# A nanobody at the strands and loops of a fungal DOMON domain

A phenylalanine on a strand, next to an aspartate and two places from another phenylalanine, marks the site considered here. The target is a DOMON domain-containing protein from Agaricomycetes, and the binder is a 115-residue nanobody.

Target sequence: MQIRKSLIALLPFLSAALSQTAAPYTDPDNGITFYGVTDVVHKVTYGFVFPPDETTTEFIGEIIAPVEAKWVGVSPGGSMINNLLIVGYTNGESVVGSTRIASGYSSPQTLAGPTLTNLASTTVNETHWKWVYRCEDCTSWEGGSLDTSGTGAPAWALGEKAPSDPSDTTSTVPKHDDFGFFGIDFTEARASAKDYESWIAETA

Starting binder sequence: QLQLVESGGGLVQAGGSMRLSCAASRNTANFLVGWHRQAPGKQRELVAKIYLVITEYADSVKGRFTISRDNTKNTVYLQMNSLKVEDTAVYYCAASDPATVLEYWGQGTQVTVSS

Predicted structure:
Amino acid sequence: MQIRKSLIALLPFLSAALSQTAAPYTDPDNGITFYGVTDVVHKVTYGFVFPPDETTTEFIGEIIAPVEAKWVGVSPGGSMINNLLIVGYTNGESVVGSTRIASGYSSPQTLAGPTLTNLASTTVNETHWKWVYRCEDCTSWEGGSLDTSGTGAPAWALGEKAPSDPSDTTSTVPKHDDFGFFGIDFTEARASAKDYESWIAETA
Amino acid sequence: QLQLVESGGGLVQAGGSMRLSCAASRNTANFLVGWHRQAPGKQRELVAKIYLVITEYADSVKGRFTISRDNTKNTVYLQMNSLKVEDTAVYYCAASDPATVLEYWGQGTQVTVSS
């Protein structure tokens, strides 16, 4: 039995890791406990929480980003190709959300089927934007699915140039300026049905 | 388990070129692979990363360095052109399996750029 050569990801004095592992956090503005990471380079937070049923078709997500990130995307199923990509960007004091899919490394196109609803704690201020969303019909799509019965590696991407029309959910999104992954144990990223139902009732 | 071995480092004059190799003990085609460097007295910094065909670079090396991979050899390369004295560092290869987020690191290879 060999021990891993490195325990770098678990120690506070280590060099920047190539990827991070999700941990629970509670957002004080809404009381929702997410499982997620804050990226060490760009300081963008990505969080998820699921209802208790492993056959769920929906989840709550959160993105907290500095205003320098003009758009942020997350693919809960991993790879940016042939997977649901959840994209958010600011339009003034509001956040526009869109579900996309890409069949190559070109601009992602709008994906019909999923439904995004902004939750009440969504806010934009001078330094950050917070997007809290319910994603319905978001665990399967043509050509793929999100398996929530084990661990996964969501992918993220962000850009420092705004979409061509930030008021338009179908706006062309510029090429990302950075990308990465983080690990998550979806079996831990769950809430009770009662808590989950109370959280999704608080729409924007 | 995954072993990563860097090679190709050494002494080079400023303005010169050098190619580093990161050989993996098994298939890493679906891994996020990156090159990091640590200059004396400095913290380790990411230089370049590659996932599938997607690449990103630190601003300090953009346009001079190119990361690439050859999946038939389980090897990732860092082509370094127009080298500067400030590129002097130990260069490390790192790989992360997106399915598990486990990270693997090589032992490093020294690159010294003389003026």

Structures and outcomes alike are computed, not measured, with each substitution's effect inferred from a predicted interface. Numbering runs sequentially along each chain and follows no antibody scheme.

That phenylalanine is the target's Phe179. At the start, the binder's CDR2 loop gathers around it and its neighbour Asp178, while CDR3 reaches the target's Phe181 and the loop from Ala17 to Ser19. Each design is made from the best so far, called the baseline, and compared with it.

## CDR2 and CDR3 along the target strand

Is Y51K/E56D likely to strengthen binding?

Result: No, it is predicted to weaken it greatly. In the baseline, the binder's Tyr51 lies against target Phe179 and Phe181, while its Glu56 hydrogen-bonds to target His176 and touches Asp178 and Phe179. The variant cannot be placed reliably on the target. Trading a ring for a charge beside the phenylalanines may be costly, as may shortening the acid, but the two effects cannot be separated.

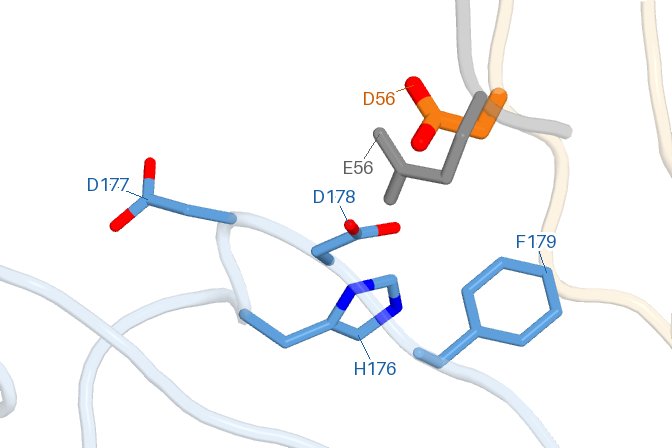
E56D near target His176, Asp178 and Phe179, with the old side chain gray, the new one orange and target residues blue. The close-ups each come from a single predicted structure, whose polar contacts are dashed; a bond that most other predictions lack is treated as absent in the text.

Does I54N/E56Y hurt or help binding to the target?

Result: It helps, by a large predicted margin, and this design becomes the baseline. The binder's Ile54 rests on target Tyr105 and Phe179, whereas Asn54 keeps Phe179 and hydrogen-bonds to target His176. Binder Tyr56 gives up the glutamate's bond to that histidine but stays against target Asp178 and Phe179. The binder also shifts, adding backbone hydrogen bonds from CDR3 to target Ala17 and Ser19. Removing a negative charge beside an aspartate plausibly contributes, though neither substitution is tested alone.

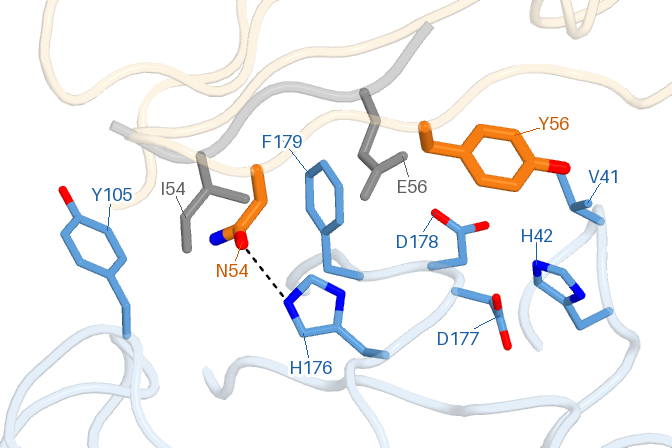
I54N/E56Y beside target Tyr105, His176, Asp178 and Phe179.

What does D97M do to target engagement?

Result: Weaker engagement is predicted. The binder's Asp97 only grazes target Phe181, and Met97 finds no lasting partner. As the binder moves, its His36 reaches target Ala16, but its Leu32 and Ser96 leave Phe181 and its Val101 loses a backbone hydrogen bond with target Ser19. The aspartate may therefore matter indirectly, by shaping CDR3.

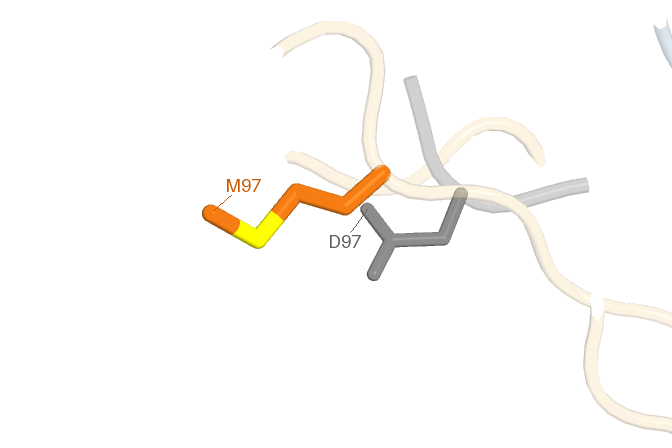
D97M, with no target residue near enough to be drawn.

What is the binding consequence of Y51T?

Result: Decline, and the predicted drop is large. The binder's Tyr51 and its threonine replacement both touch target Phe179, so the contacts alone do not explain it. One possibility is that a small side chain covers a phenylalanine much less fully than an aromatic ring does.

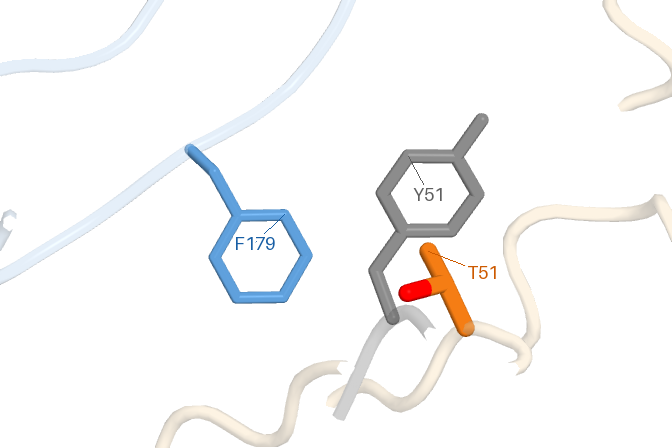
Y51T next to target Phe179.

## The loop around the target's Leu18, and the CDR2 face

Is K49Q/E103P likely to strengthen binding?

Result: No, much weaker binding is expected, and no dependable arrangement of the complex emerges. The binder's Lys49 forms a salt bridge with target Asp178, hydrogen-bonds to the backbone of Phe179 and lies against that residue. Its Glu103 shares a backbone hydrogen bond with target Ala17. Glutamine has no charge for a salt bridge, and proline restricts the backbone and lacks an amide hydrogen, so either could be responsible.

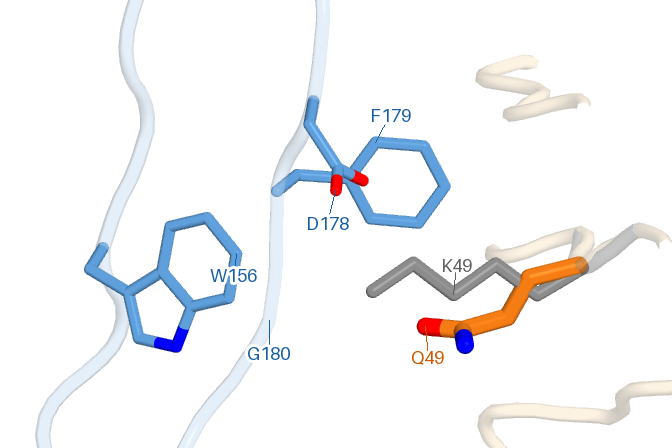
K49Q laid onto the baseline pose, with target Trp156, Asp178 and Phe179.

Does E103W hurt or help the binder's hold on the target?

Result: It hurts badly in the prediction. Where binder Glu103 pairs its backbone with target Ala17, Trp103 merely brushes target Ala16. The binder shifts, losing the backbone bond from its Val101 to target Ser19 and the contact between its Ser96 and target Phe181. The bulky ring seems to keep CDR3 from lying closely along the target loop.

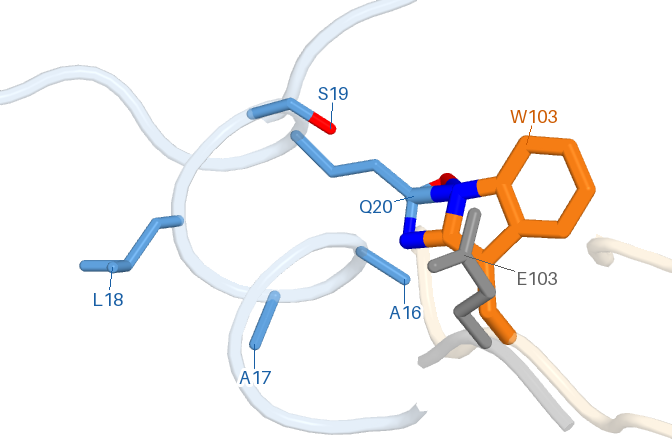
E103W alongside target residues Ala16 to Gln20.

How should L32V/E103H affect target engagement?

Result: Engagement is predicted to be far weaker. Binder Leu32 touches target Phe179 and Phe181, but the shorter valine reaches only Phe181. Binder His103 loses the backbone bond with target Ala17 and makes only glancing contact with Ser19, from which the binder's Val101 also withdraws. The loosening of CDR3 resembles that seen with E103W, although the valine may share the blame.

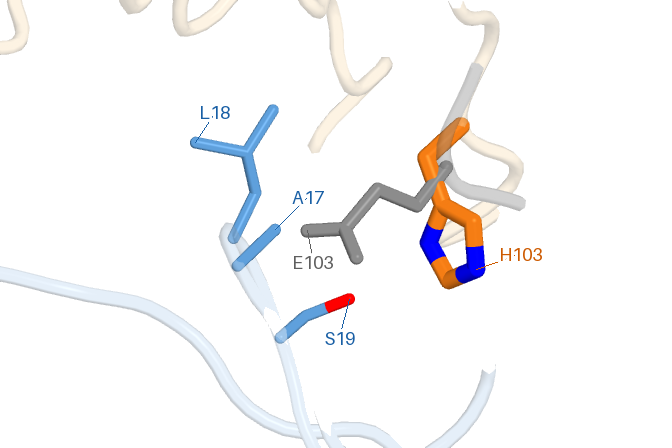
E103H with target Ala17, Leu18 and Ser19.

Which verdict describes the effect of L52D on binding?

Result: Improvement, as computed, so Asp52 joins the baseline. Neither leucine nor aspartate at this binder position holds a steady contact, so the gain has no direct explanation. The binder settles differently: its Leu32 and His36 meet target Leu18, and His36 hydrogen-bonds to the backbone of target Ala16. In exchange, binder Leu32 leaves target Phe179, binder Val53 leaves target Tyr105, and binder Asn54 loses its bond to target His176.

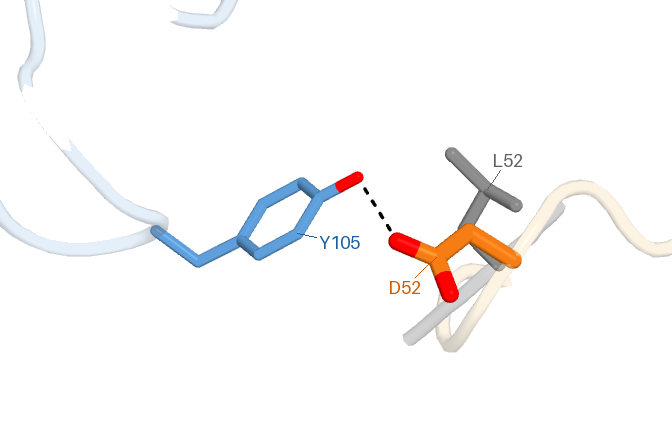
L52D with target Tyr105.

Is K49F likely to tighten binding?

Result: No, the prediction is far poorer, with no trustworthy placement of the binder. In this baseline, binder Lys49 touches target Leu18 as well as bonding to Asp178 and the Phe179 backbone. Phenylalanine might suit the nonpolar neighbours, but its ring can supply neither the salt bridge nor the hydrogen bond, which probably accounts for the loss.

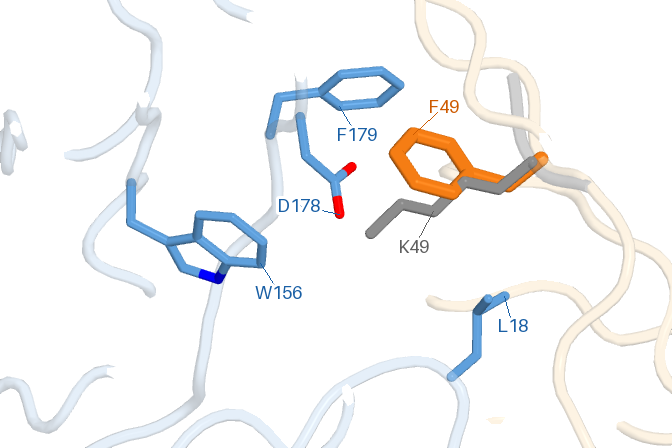
K49F superimposed on the baseline pose, among target Leu18, Trp156, Asp178 and Phe179.

## Around the target's Asp178, Phe181 and Leu18

Does Y56R/D97Y hurt or help binding?

Result: It is predicted to hurt severely. Binder Tyr56 lies against target Asp178 and Phe179, and binder Asp97 skims target Phe181. Arginine might look a natural partner for the target's aspartate, yet the modelled complex is too uncertain to show any new contacts. Losing the tyrosine ring could matter, and so could disturbing position 97, as D97M suggests.

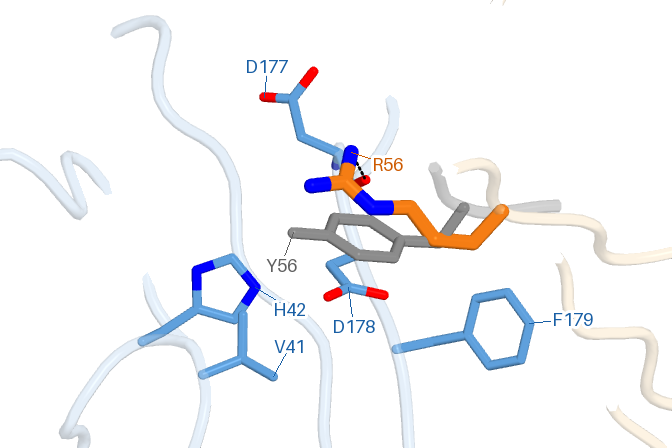
Y56R near target His42, Asp177, Asp178 and Phe179.

What follows for target engagement from S96I/P98W?

Result: Much weaker engagement is expected. Binder Ile96 still touches target Leu18 and Ser19, but lacks the serine's hydrogen bond to Ser19 and its contact with Phe181. Binder Trp98 keeps the proline's contact with target Phe181 and spreads onto Gly78, Ser79 and Ala155. Elsewhere, the bond from binder His36 to target Ala16 disappears. The wider contact apparently fails to repay the lost hydrogen bonds, though neither substitution can be singled out.

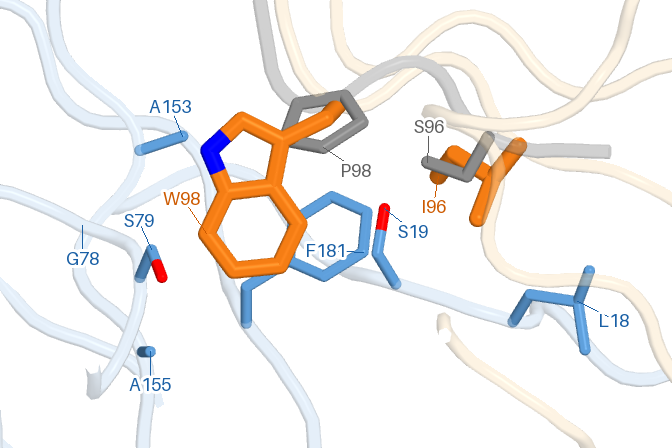
S96I/P98W among target Leu18, Ser19, Gly78, Ser79 and Phe181.

What does K49R mean for binding?

Result: Decline, a steep one in the prediction. Like lysine, the binder's Arg49 forms the salt bridge to target Asp178 and the hydrogen bond to the Phe179 backbone. However, the binder shifts, and its Arg49, His36 and Ala94 are all out of contact with target Leu18. Charge alone thus seems insufficient, perhaps because arginine's broader tip fits this space poorly.

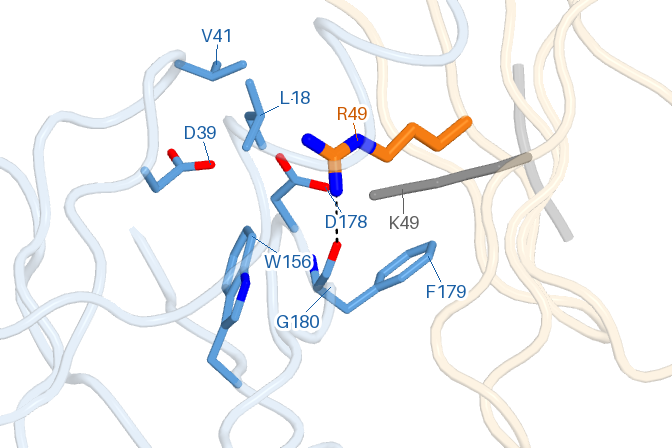
K49R surrounded by target Leu18, Trp156, Asp178 and Phe179.

Is G34L likely to make binding stronger?

Result: No, modelled binding is far weaker. Binder Gly34 scarcely reaches target Leu18, while Leu34 sits against it. The binder's Trp105 also gains contact with that leucine, but its Leu32 and His36 lose theirs, and His36 lets go of the target's Ala16 backbone. Glycine probably leaves room for the target's leucine, so filling the space displaces other partners.

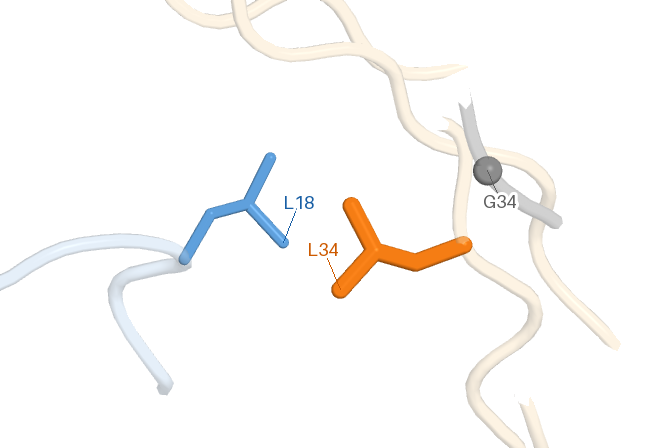
G34L beside target Leu18.

## CDR3 over the target's Phe181

Does P98I hurt or help binding to the target?

Result: It helps, according to the prediction, and Ile98 is carried into the baseline. Both proline and isoleucine rest on target Phe181. Elsewhere, binder Leu32 moves from target Leu18 to Phe179, binder Asn54 regains its bond to target His176, and binder Val101 meets target Ser19. The binder's Lys49 and Tyr56 lose touch with target Leu18 and Phe179, respectively. A branched nonpolar side chain may cover the ring better, or removing proline may let CDR3 relax.

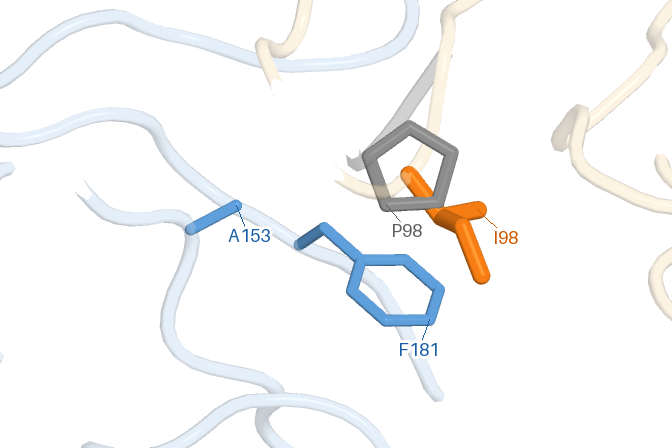
P98I next to target Ala153 and Phe181.

What is the consequence of I98K for target engagement?

Result: Computed engagement is weaker. Binder Lys98 still touches target Phe181 and adds a hydrogen bond to the backbone of target Gly78. However, binder Ser96 parts from target Leu18, and binder Val101 from target Ser19 and Phe182. The new bond appears to be worth less than the close fit of CDR3 that accompanies isoleucine.

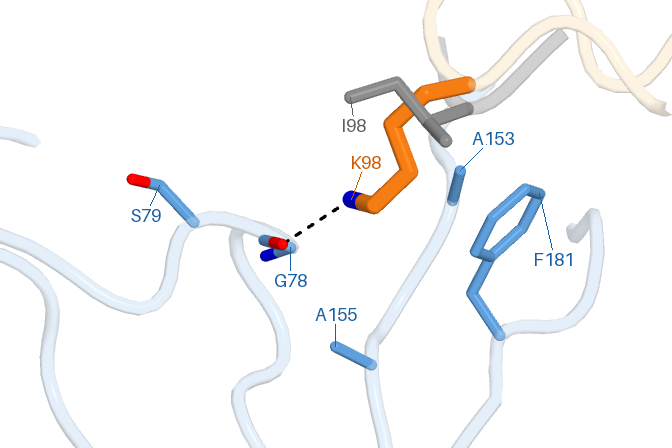
I98K with target Gly78, Ser79 and Phe181.

## CDR1 and CDR2 beside the target's Phe179

What verdict sums up the effect of L32R on binding?

Result: Decline, predicted to be large. The binder's Leu32 makes a nonpolar contact with target Phe179, and with arginine there the binder has no well-defined position. A long, charged side chain is probably hard to accommodate against this hydrophobic patch.

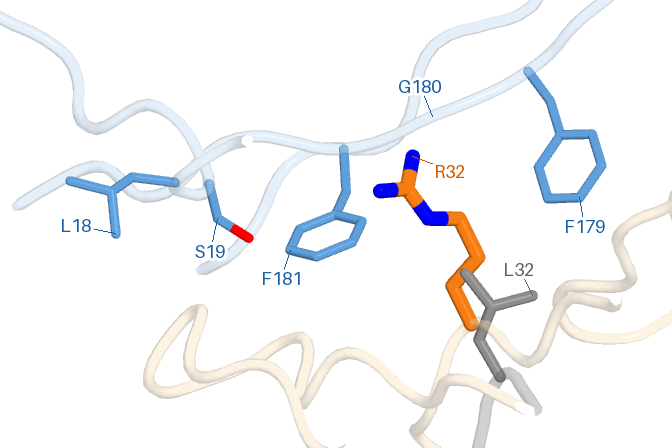
L32R near target Leu18, Phe179 and Phe181.

Is Y56K likely to strengthen the interaction?

Result: No, it is expected to weaken it sharply. Binder Lys56 keeps the tyrosine's contact with target Asp178 and adds a hydrogen bond to the backbone of Asp177, while binder Leu32 gains target Leu18. These contacts do not account for the drop. The broad tyrosine ring may fit better than a flexible chain, and the lysine shows no salt bridge despite the nearby acids.

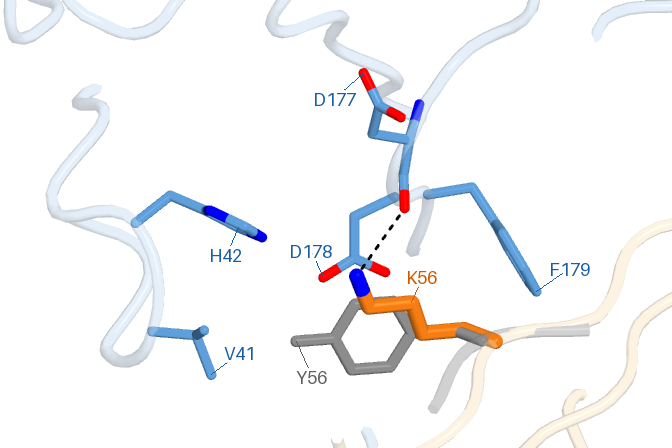
Y56K beside target Asp177, Asp178 and Phe179.

Does K49P hurt or help binding?

Result: It hurts predicted binding greatly, leaving no credible arrangement of the two proteins. Proline cannot reproduce the bonds from binder Lys49 to target Asp178 and the Phe179 backbone, and it may also distort the binder's own backbone.

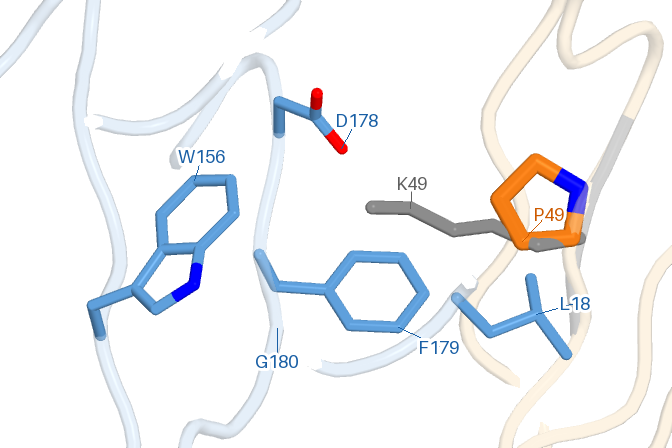
K49P overlaid on the baseline pose, with target Leu18, Trp156, Asp178 and Phe179.

## The whole interface

The best design carries L52D/I54N/E56Y/P98I. Its complex is predicted with confidence, and its computed binding is far better than that of the starting design.

Final binder sequence: QLQLVESGGGLVQAGGSMRLSCAASRNTANFLVGWHRQAPGKQRELVAKIYDVNTYYADSVKGRFTISRDNTKNTVYLQMNSLKVEDTAVYYCAASDIATVLEYWGQGTQVTVSS

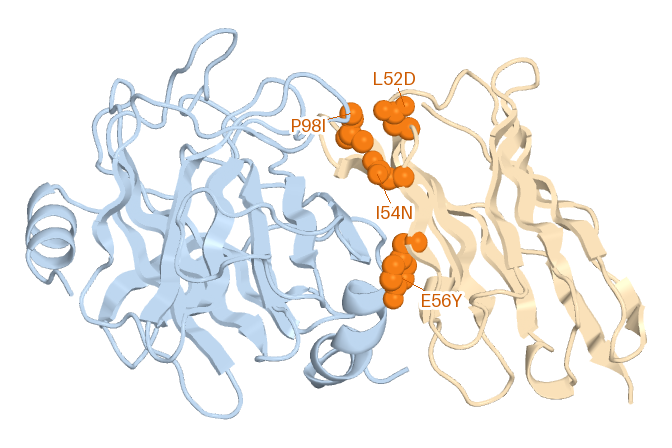
The whole final complex, with the target pale blue, the binder pale orange and side chains that differ from the start as orange spheres.

Along the target's strand from Asp178 to Phe181, the predictions favor a precisely placed positive charge amid nonpolar packing. The binder's Lys49 supplies the charge, and even arginine is a poor replacement. Binder Leu32 and the aromatic Tyr51 cover the phenylalanine patch, with isoleucine preferred to proline or lysine at position 98. Binder Asn54 and Tyr56 are favored as a pair, offering a hydrogen bond to target His176 and a neutral ring against target Asp178. Aspartate is preferred at binder positions 52 and 97, despite little direct contact.

Along the target's Ala16 to Ser19, the predictions favor close approach and hydrogen bonds, provided by the binder's His36, Ser96 and Glu103, with its Gly34 leaving room. They disfavor bulk at binder position 34, rings at 103, and positive charge at 32, 56 or 98. An added contact is a poor reason to keep a substitution if it unsettles the fit around it.